A leucine on a helical face of the target, an anti-anti-sigma regulatory factor from Acidobacteriota, lies beneath three CDR2 side chains of the starting nanobody. All structures and outcomes here are computed, and none has been measured experimentally.

Target sequence: MERLPSGGRQEPPGMTEAAVVYAGNYLNRLSGERIERECRLRLEAGCRTLIVNFRDTELVNSIGISILLGIIDIAQQYNASVTFAEVNAQTAALFEMLGLTRYVSLVQGESATNGPRPIWPMDC

Starting nanobody: QVQLVESGGALVQPGGSLRLSCAASGFTVSKNFMRWYRQAPGKEREWVAGMAAIRAFTSYEDSVKGRFTISRDDARNTVYLQMNSLKPEDTAVYYCNVFLTREYWGQGTQVTVSS

Backbone model:
Amino acid sequence: MERLPSGGRQEPPGMTEAAVVYAGNYLNRLSGERIERECRLRLEAGCRTLIVNFRDTELVNSIGISILLGIIDIAQQYNASVTFAEVNAQTAALFEMLGLTRYVSLVQGESATNGPRPIWPMDC
Amino acid sequence: QVQLVESGGALVQPGGSLRLSCAASGFTVSKNFMRWYRQAPGKEREWVAGMAAIRAFTSYEDSVKGRFTISRDDARNTVYLQMNSLKPEDTAVYYCNVFLTREYWGQGTQVTVSS
Repeated sequence: MERLPSGGRQEPPGMTEAAVVYAGNYLNRLSGERIERECRLRLEAGCRTLIVNFRDTELVNSIGISILLGIIDIAQQYNASVTFAEVNAQTAALFEMLGLTRYVSLVQGESATNGPRPIWPMDC
Repeated sequence: QVQLVESGGALVQPGGSLRLSCAASGFTVSKNFMRWYRQAPGKEREWVAGMAAIRAFTSYEDSVKGRFTISRDDARNTVYLQMNSLKPEDTAVYYCNVFLTREYWGQGTQVTVSS
């Protein structure tokens, strides 16, 4: 299968364009597979900057972590960057302990629960 | 051309062990997220184990953790699933999986655990 319809884009979006995918409250096998599929679709459509947003995320299990690493692996095949955004302190500490921060940009949120949802860059 | 070929499935007694192999061609196993799934009769296909390229990070479904081990042999471009302490509920067709530009599956290998 050829990579139609992505033939209309000349270059990846700039730093102000990104595909934003939300991890949800509990990142596990089911939700992880959902966000992995969403990331695949965005990459196939030509997006080269992915943001996985953890604003609402309270729990992450080991399968969810494995799937996040798989998303990074897939993105590398597309020469795309991945950022984990709005990560709370507990989840950020876990990611740092596991060494994930060597592979993705991590942007911490101040609080997951009470702010208005931020306006992210233009959607891919 | 991408190809995944599973082998090693057999009939074993409860408590037994098996090692499944997934021989890959057309891509490099050590640079990709490799996964094992299984599908029991009348059930949906379920994730069993995964190995990311990054740090060869492994993870397992709770029901197999401690009993199953995913590994790879980079020189042979092959992924393995070592299955110990097998139970009747492990009976399923086991599939190897990779996502490249699209998702690829092997044909599967049957594991049957029965006395």

Numbering runs sequentially along each chain, without an antibody scheme. The leucine is target Leu69, covered by binder Ala52, Ile54 and Phe57. Farther along the site, binder Arg35 and Glu103 form salt bridges with target Glu36 and Arg40. Each step alters the template, meaning the best nanobody so far, and is judged against it. Substitutions carry forward only when their variant becomes the template.

## Step 1: Positions 57 and 100

The binder receives tyrosine in place of Phe57, which rests on target Ile65, Ser66 and Leu69, and threonine in place of Leu100, a CDR3 residue grazing target Gln77 and Tyr78. The variant outperforms the start in silico and becomes the template. Tyr57 keeps the same partners and Thr100 adds only a faint touch on target Ile74, so the contacts leave the gain unexplained.

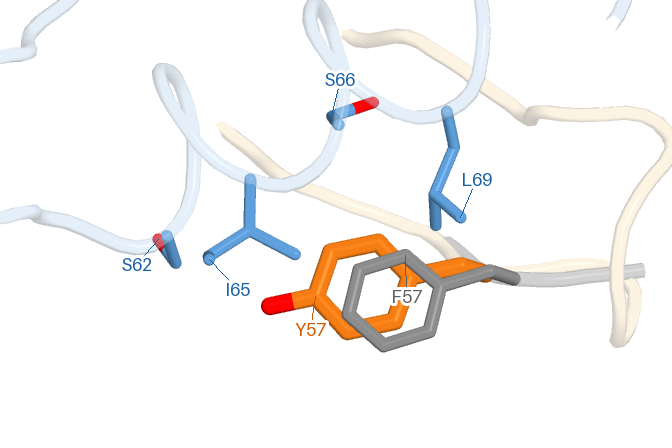
Tyrosine in place of Phe57 near target Ile65, Ser66 and Leu69, with the old side chain gray, the new orange and target residues blue. Here and below, any dashes link polar atoms that lie close in one sampled model; some don't hold up in repeat predictions, and the text doesn't count them.

## Step 2: Positions 53 and 101

Asparagine goes in place of Ala53 and glutamate in place of Thr101, residues with backbone hydrogen bonds to target Asp73 and Tyr78, respectively. The modelled interaction gets much weaker. Glu101 keeps its bond, but Asn53 merely brushes Asp73, and binder Ile54 stops packing there. A disturbed CDR2 fit is the likely cause, though the added charge may contribute.

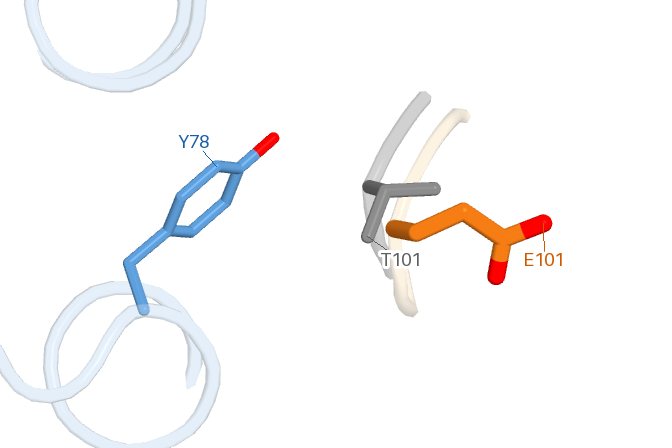
Glutamate in place of Thr101 beside target Tyr78.

## Step 3: Positions 55 and 100

This step puts glycine in place of Arg55, which hydrogen-bonds to the backbone of target Leu98, and aspartate in place of Thr100, which skims target Ile74, Gln77 and Tyr78. The pair is predicted to diminish binding sharply. Gly55 makes no lasting contact, and Asp100 only grazes Gln77. Removing a side chain from the CDR2 tip plausibly costs an anchor.

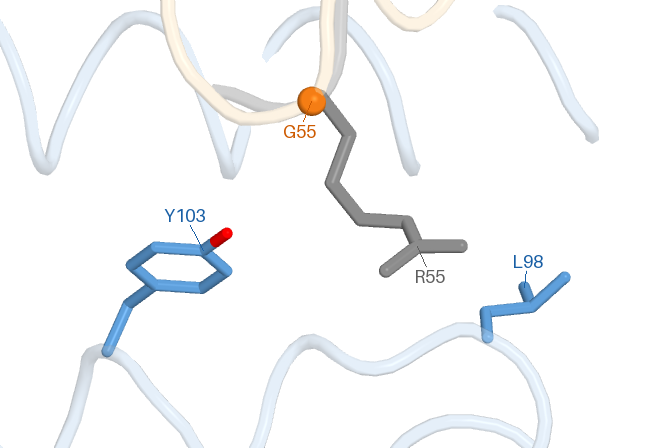
Glycine in place of Arg55 near target Leu98 and Tyr103.

## Step 4: Positions 55 and 57

Isoleucine in place of Arg55, the partner of target Leu98, accompanies histidine in place of Tyr57, which covers target Ile65, Ser66 and Leu69. This design greatly underperforms in silico. Ile55 meets target Tyr103, while His57 retains only Leu69. The smaller, more polar ring probably covers the helix poorly, and new contacts elsewhere with target Asp73 and Glu36 do not compensate.

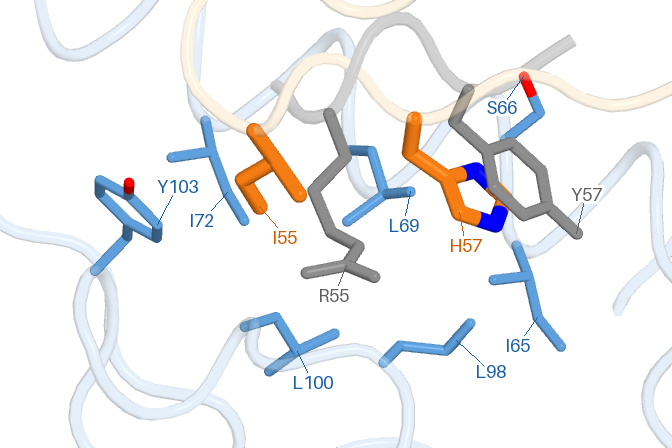
Histidine in place of Tyr57 and isoleucine in place of Arg55, near target Leu69 and Tyr103.

## Step 5: Positions 32 and 102

CDR1 takes tyrosine in place of Asn32, which hydrogen-bonds to target Gln77, and CDR3 takes lysine in place of Arg102, which just reaches target Glu44. Predicted binding is essentially unchanged. Tyr32 keeps the bond and adds packing against Gln77, Lys102 has no stable partner, and binder Tyr37 loses its hydrogen bond to target Glu33. Gains and losses may cancel.

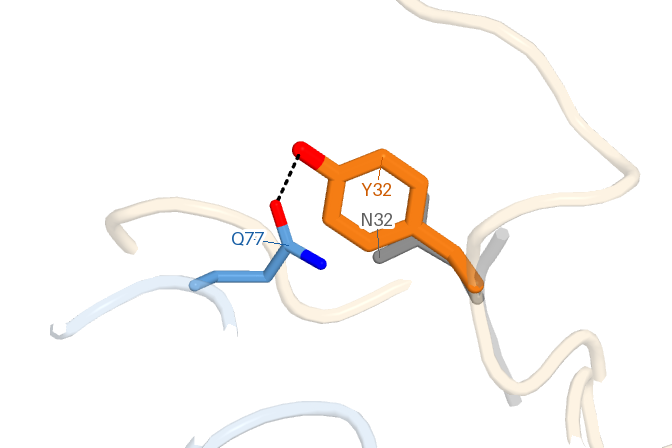
Tyrosine in place of Asn32 beside target Gln77.

## Step 6: Positions 99 and 102

Tyrosine goes in place of Phe99, which lies against target Arg40, Glu44 and Ile74, with aspartate in place of Arg102, at the fringe of that same glutamate. The variant matches the template in silico. Tyr99 retains Arg40 and Ile74, while Asp102 brings a negative charge near Glu44. New packing of binder Tyr57 on target Ser62 may offset some repulsion.

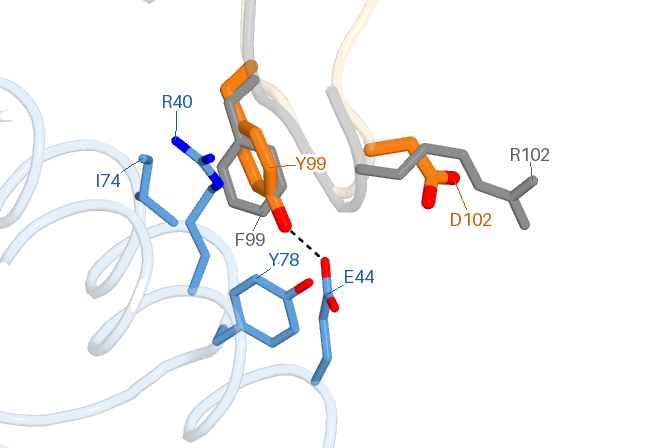
Tyrosine in place of Phe99 and aspartate in place of Arg102, near target Arg40, Glu44 and Ile74.

## Step 7: Positions 54 and 100

The substitutions are glycine in place of Ile54, nestled among target Leu69, Ile72, Asp73 and Tyr103, and lysine in place of Thr100, loosely touching target Ile74, Gln77 and Tyr78. The modelled interaction becomes far weaker, and no reliable pose emerges. Stripping the side chain from a largely hydrophobic patch seems the likelier cause.

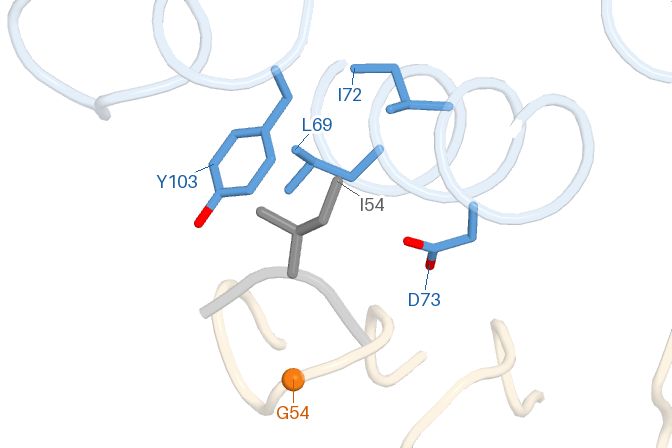
Glycine in place of Ile54, laid onto the earlier design's pose, near target Leu69, Ile72 and Tyr103.

## Step 8: Positions 52 and 57

Valine in place of Ala52, which sits on target Leu69, joins phenylalanine in place of Tyr57, over target Ile65, Ser66 and Leu69. Together they are predicted to diminish binding. Phe57 keeps those partners, and Val52 adds Ser66. No contact loss explains the result, though the branched valine may crowd the helix.

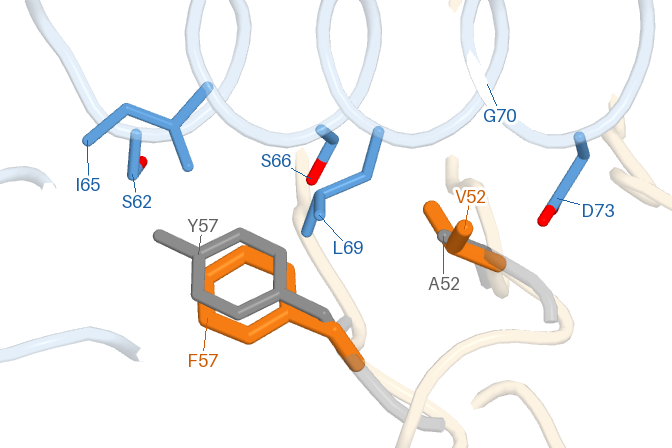
Phenylalanine in place of Tyr57 and valine in place of Ala52, near target Ser66 and Leu69.

## Step 9: Positions 55 and 57

Here phenylalanine stands in place of Arg55, bonded to target Leu98, and tryptophan in place of Tyr57, on the helix around target Leu69. The variant underperforms in silico. Yet Phe55 contacts target Leu98, Gly99, Arg102 and Tyr103, and Trp57 adds Leu98 to its helix contacts. The bulkier rings may reach more surface while fitting it less well.

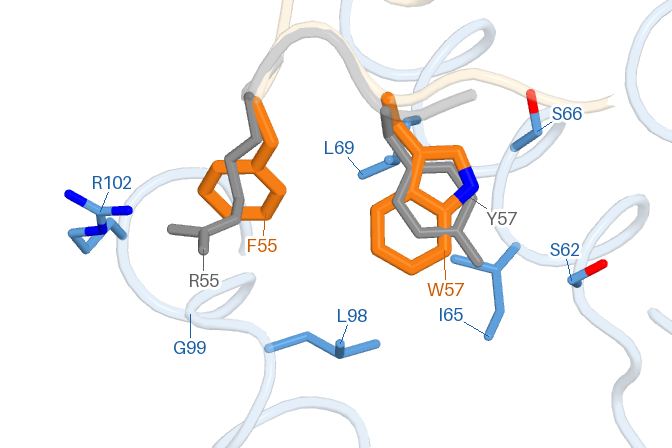
Tryptophan in place of Tyr57 and phenylalanine in place of Arg55, near target Leu69, Leu98 and Gly99.

## Step 10: Positions 55 and 57

The residues touching target Leu98 and the Leu69 helix change again, with tryptophan in place of Arg55 and serine in place of Tyr57. Predicted binding diminishes steeply, and the nanobody cannot be placed with confidence. Serine presumably leaves the helix uncovered, while tryptophan may be hard to accommodate.

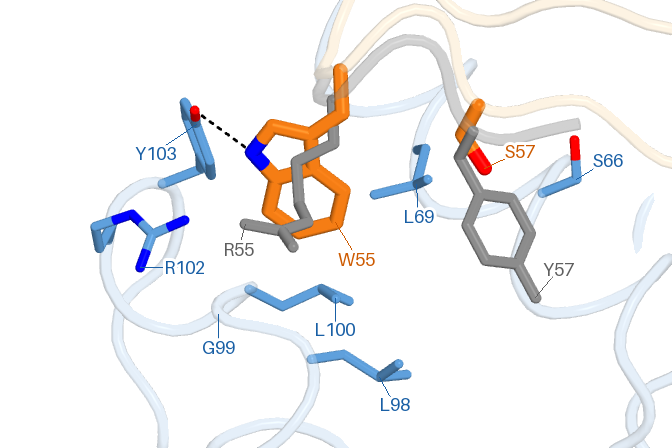
Tryptophan in place of Arg55 and serine in place of Tyr57, near target Leu69, Leu98 and Tyr103.

## Step 11: Positions 31 and 50

Threonine goes in place of Lys31 and proline in place of Gly50, residues that lightly touch target Gln77 and Ser66, respectively. The design underperforms by a wide margin in silico, with an uncertain pose. Proline restricts the backbone and could distort the strand entering CDR2, although its effect is not isolated.

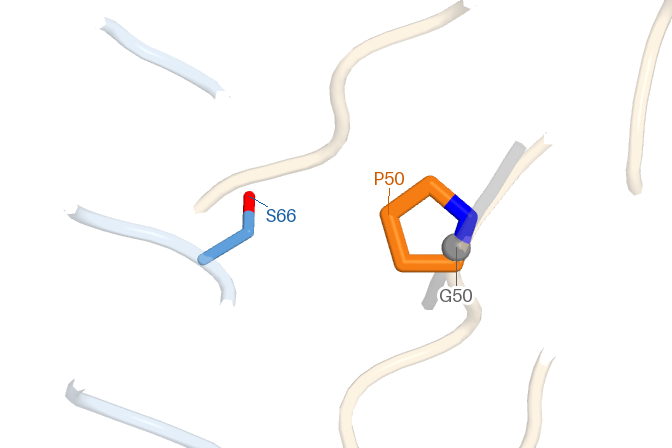
Proline in place of Gly50 beside target Ser66.

## Step 12: Positions 54 and 57

Leucine appears both in place of Ile54, against target Leu69, Ile72, Asp73 and Tyr103, and in place of Tyr57, against target Ile65, Ser66 and Leu69. The modelled interaction weakens greatly, leaving no dependable pose. Both new side chains are hydrophobic, which suggests that shape matters too.

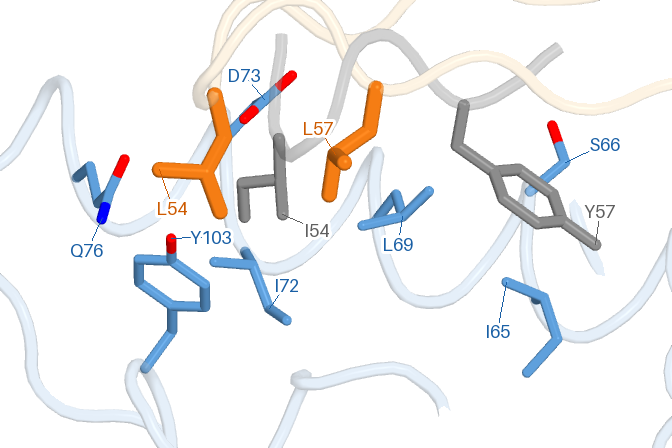
Leucine in place of both Ile54 and Tyr57, near target Ile65, Leu69 and Ile72.

## Step 13: Positions 32 and 57

Histidine in place of Asn32, hydrogen-bonded to target Gln77, comes with phenylalanine in place of Tyr57, on target Ile65, Ser66 and Leu69. The modelled interaction holds about level. His32 only skims target Asp73 and Gln77, and Phe57 preserves the ring contacts. Neither the Gln77 bond nor the tyrosine hydroxyl appears essential in this template.

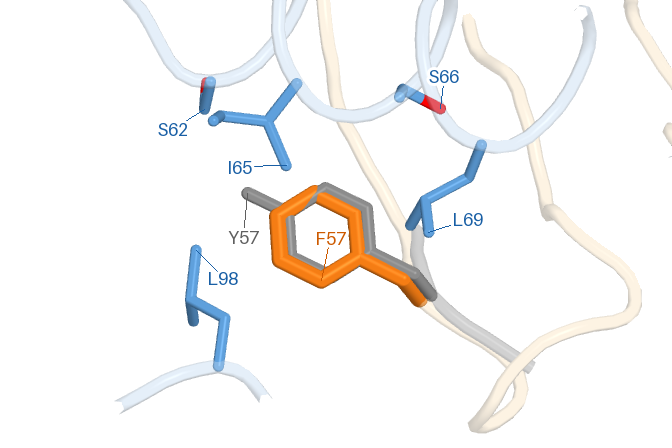
Phenylalanine in place of Tyr57 near target Ile65, Ser66 and Leu69.

## Step 14: Positions 54 and 55

CDR2 receives valine in place of Ile54, which contacts target Leu69, Ile72, Asp73 and Tyr103, and leucine in place of Arg55, bonded to target Leu98. The pair is predicted to boost binding and enters the template. Val54 keeps the hydrophobic partners and forms a backbone hydrogen bond to Asp73, while Leu55 leans on Tyr103. Binder Phe33 gains target Asp73, and the bond to target Gln77 passes from binder Asn32 to a backbone bond involving Lys31. The two substitutions may together seat the loop more snugly.

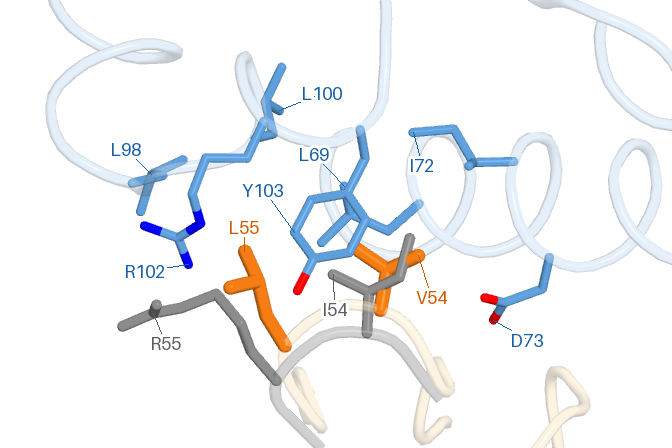
Valine in place of Ile54 and leucine in place of Arg55, near target Ile72, Asp73 and Tyr103.

## Step 15: Positions 32 and 103

Tyrosine goes in place of Asn32, now only grazing target Asp73 and Gln77, and aspartate in place of Glu103, now in marginal contact with target Arg40. This variant outperforms the template in silico and replaces it. Tyr32 lies against target Ile74 and Gln77, and Asp103 forms a salt bridge with Arg40. These gains apparently outweigh lost backbone bonds to target Gln77 and Tyr78 and binder Phe33's lost contact with Asp73.

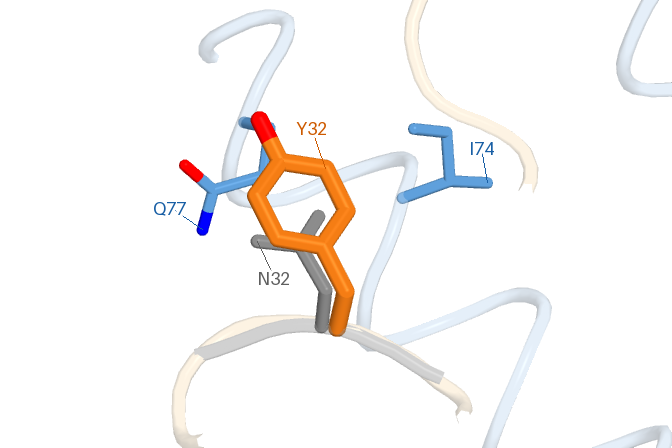
Tyrosine in place of Asn32 near target Ile74 and Gln77.

## Step 16: Positions 54 and 57

Isoleucine returns in place of Val54, which engages target Leu69, Ile72, Asp73 and Tyr103, and phenylalanine in place of Tyr57, on target Ile65, Ser66 and Leu69. The modelled interaction gets far weaker. Both keep their partners, and Phe57 adds target Ser62 and Leu98, so local contacts offer no explanation. Binder Tyr32 and Leu55, however, lose target Ile74 and Leu100, respectively, hinting at altered seating.

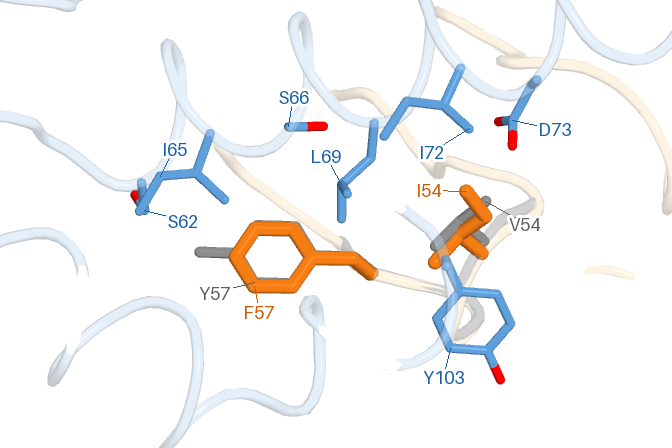
Phenylalanine in place of Tyr57 and isoleucine in place of Val54, near target Ser62, Leu69 and Ile72.

## Step 17: Positions 50 and 58

This step places leucine in place of Gly50, just touching target Ser66, and isoleucine in place of Thr58, which has no regular target partner. In silico, the design underperforms severely. The nanobody adopts a different pose, with Leu50 on target Ile67 and Ile58 brushing Ser66. The earlier arrangement probably lacks room for bulk at position 50.

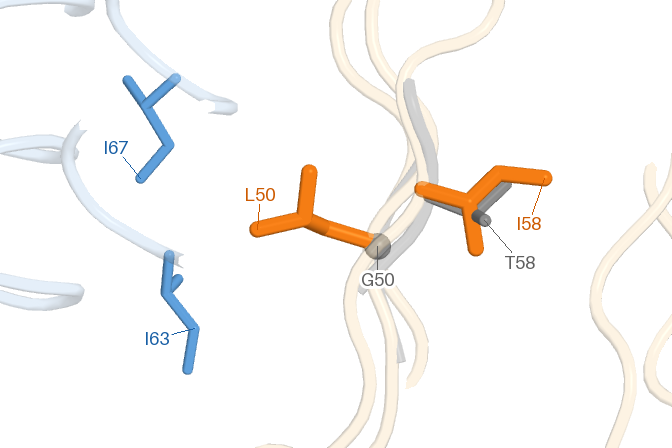
Leucine in place of Gly50 and isoleucine in place of Thr58 near target Ile63 and Ile67, with the old binder laid onto the new pose.

## Step 18: Positions 55 and 57

Valine in place of Leu55, which rests on target Leu100 and Tyr103, accompanies arginine in place of Tyr57, over target Ile65, Ser66 and Leu69. They are predicted to diminish binding greatly. The pose shifts: Val55 keeps Tyr103 and gains a backbone bond to target Asp73, while Arg57 holds only Leu69. Reduced hydrophobic coverage is a plausible cause.

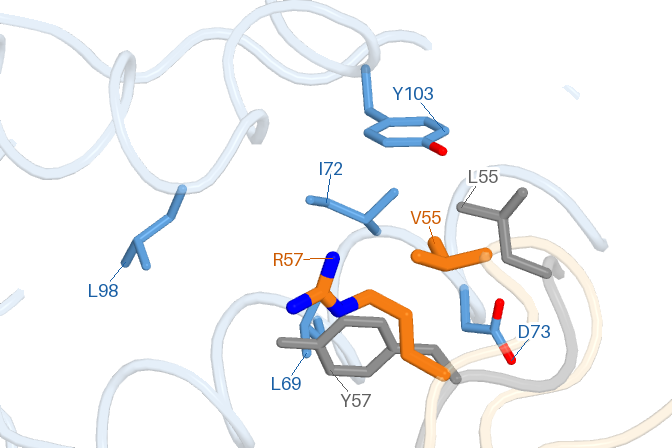
Valine in place of Leu55 and arginine in place of Tyr57 near target Leu69 and Tyr103, with the old binder laid onto the new pose.

## Step 19: Positions 57 and 99

Tryptophan goes in place of Tyr57, on target Ile65, Ser66 and Leu69, and isoleucine in place of Phe99, on target Arg40 and Ile74. A much weaker modelled interaction follows. In a shifted pose, Trp57 contacts target Leu69 and Leu98, and Ile99 trades Ile74 for target Glu36. Reshaping both contacts may tilt the binder, which also loses packing on target Ile63 and Leu100.

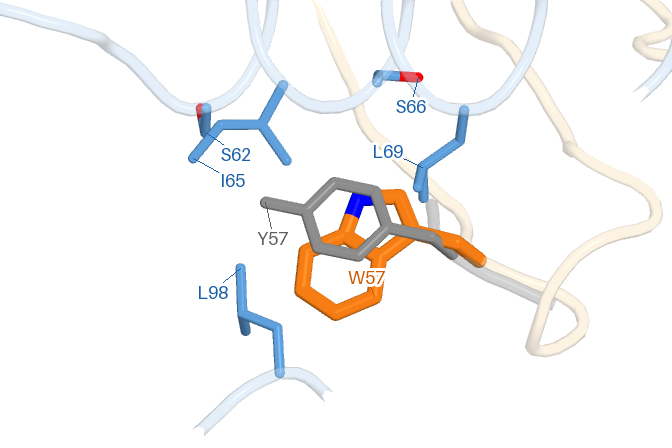
Tryptophan in place of Tyr57 near target Ile65, Leu69 and Leu98.

## What the predictions favor

The best design comes from step 15 and far outperforms the start in silico, with a confidently predicted interface. It carries Tyr32, Val54, Leu55, Tyr57, Thr100 and Asp103, all introduced in pairs, so individual credit remains uncertain.

Final nanobody: QVQLVESGGALVQPGGSLRLSCAASGFTVSKYFMRWYRQAPGKEREWVAGMAAVLAYTSYEDSVKGRFTISRDDARNTVYLQMNSLKPEDTAVYYCNVFTTRDYWGQGTQVTVSS

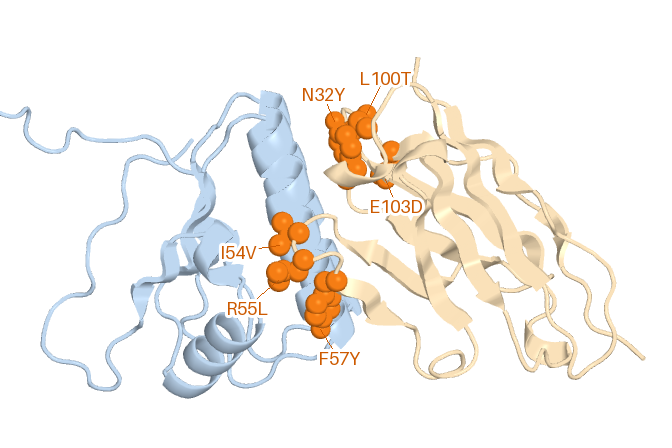
The whole final complex, with the target pale blue, the binder pale orange and side chains that differ from the start as orange spheres.

The predictions favor a closely fitted, hydrophobic CDR2. Binder Val54 meets target Leu69, Ile72 and Tyr103, binder Leu55 covers target Leu100 and Tyr103, and a six-membered ring at 57, preferably tyrosine, spans target Ile65, Ser66 and Leu69. Small residues suit binder positions 50, 52 and 53, with backbone bonds from 53 and 54 to target Asp73.

Around this core, the favored binder has aromatic side chains at 32, 33, 47 and 99 against the target helices, and salt bridges from Arg35 and Asp103 to target Glu36 and Arg40. Binder position 102 appears tolerant. The predictions disfavor designs with glycine at 54 or 55, proline or leucine at 50, or histidine, tryptophan or a nonaromatic residue at 57, even when they gain contacts elsewhere.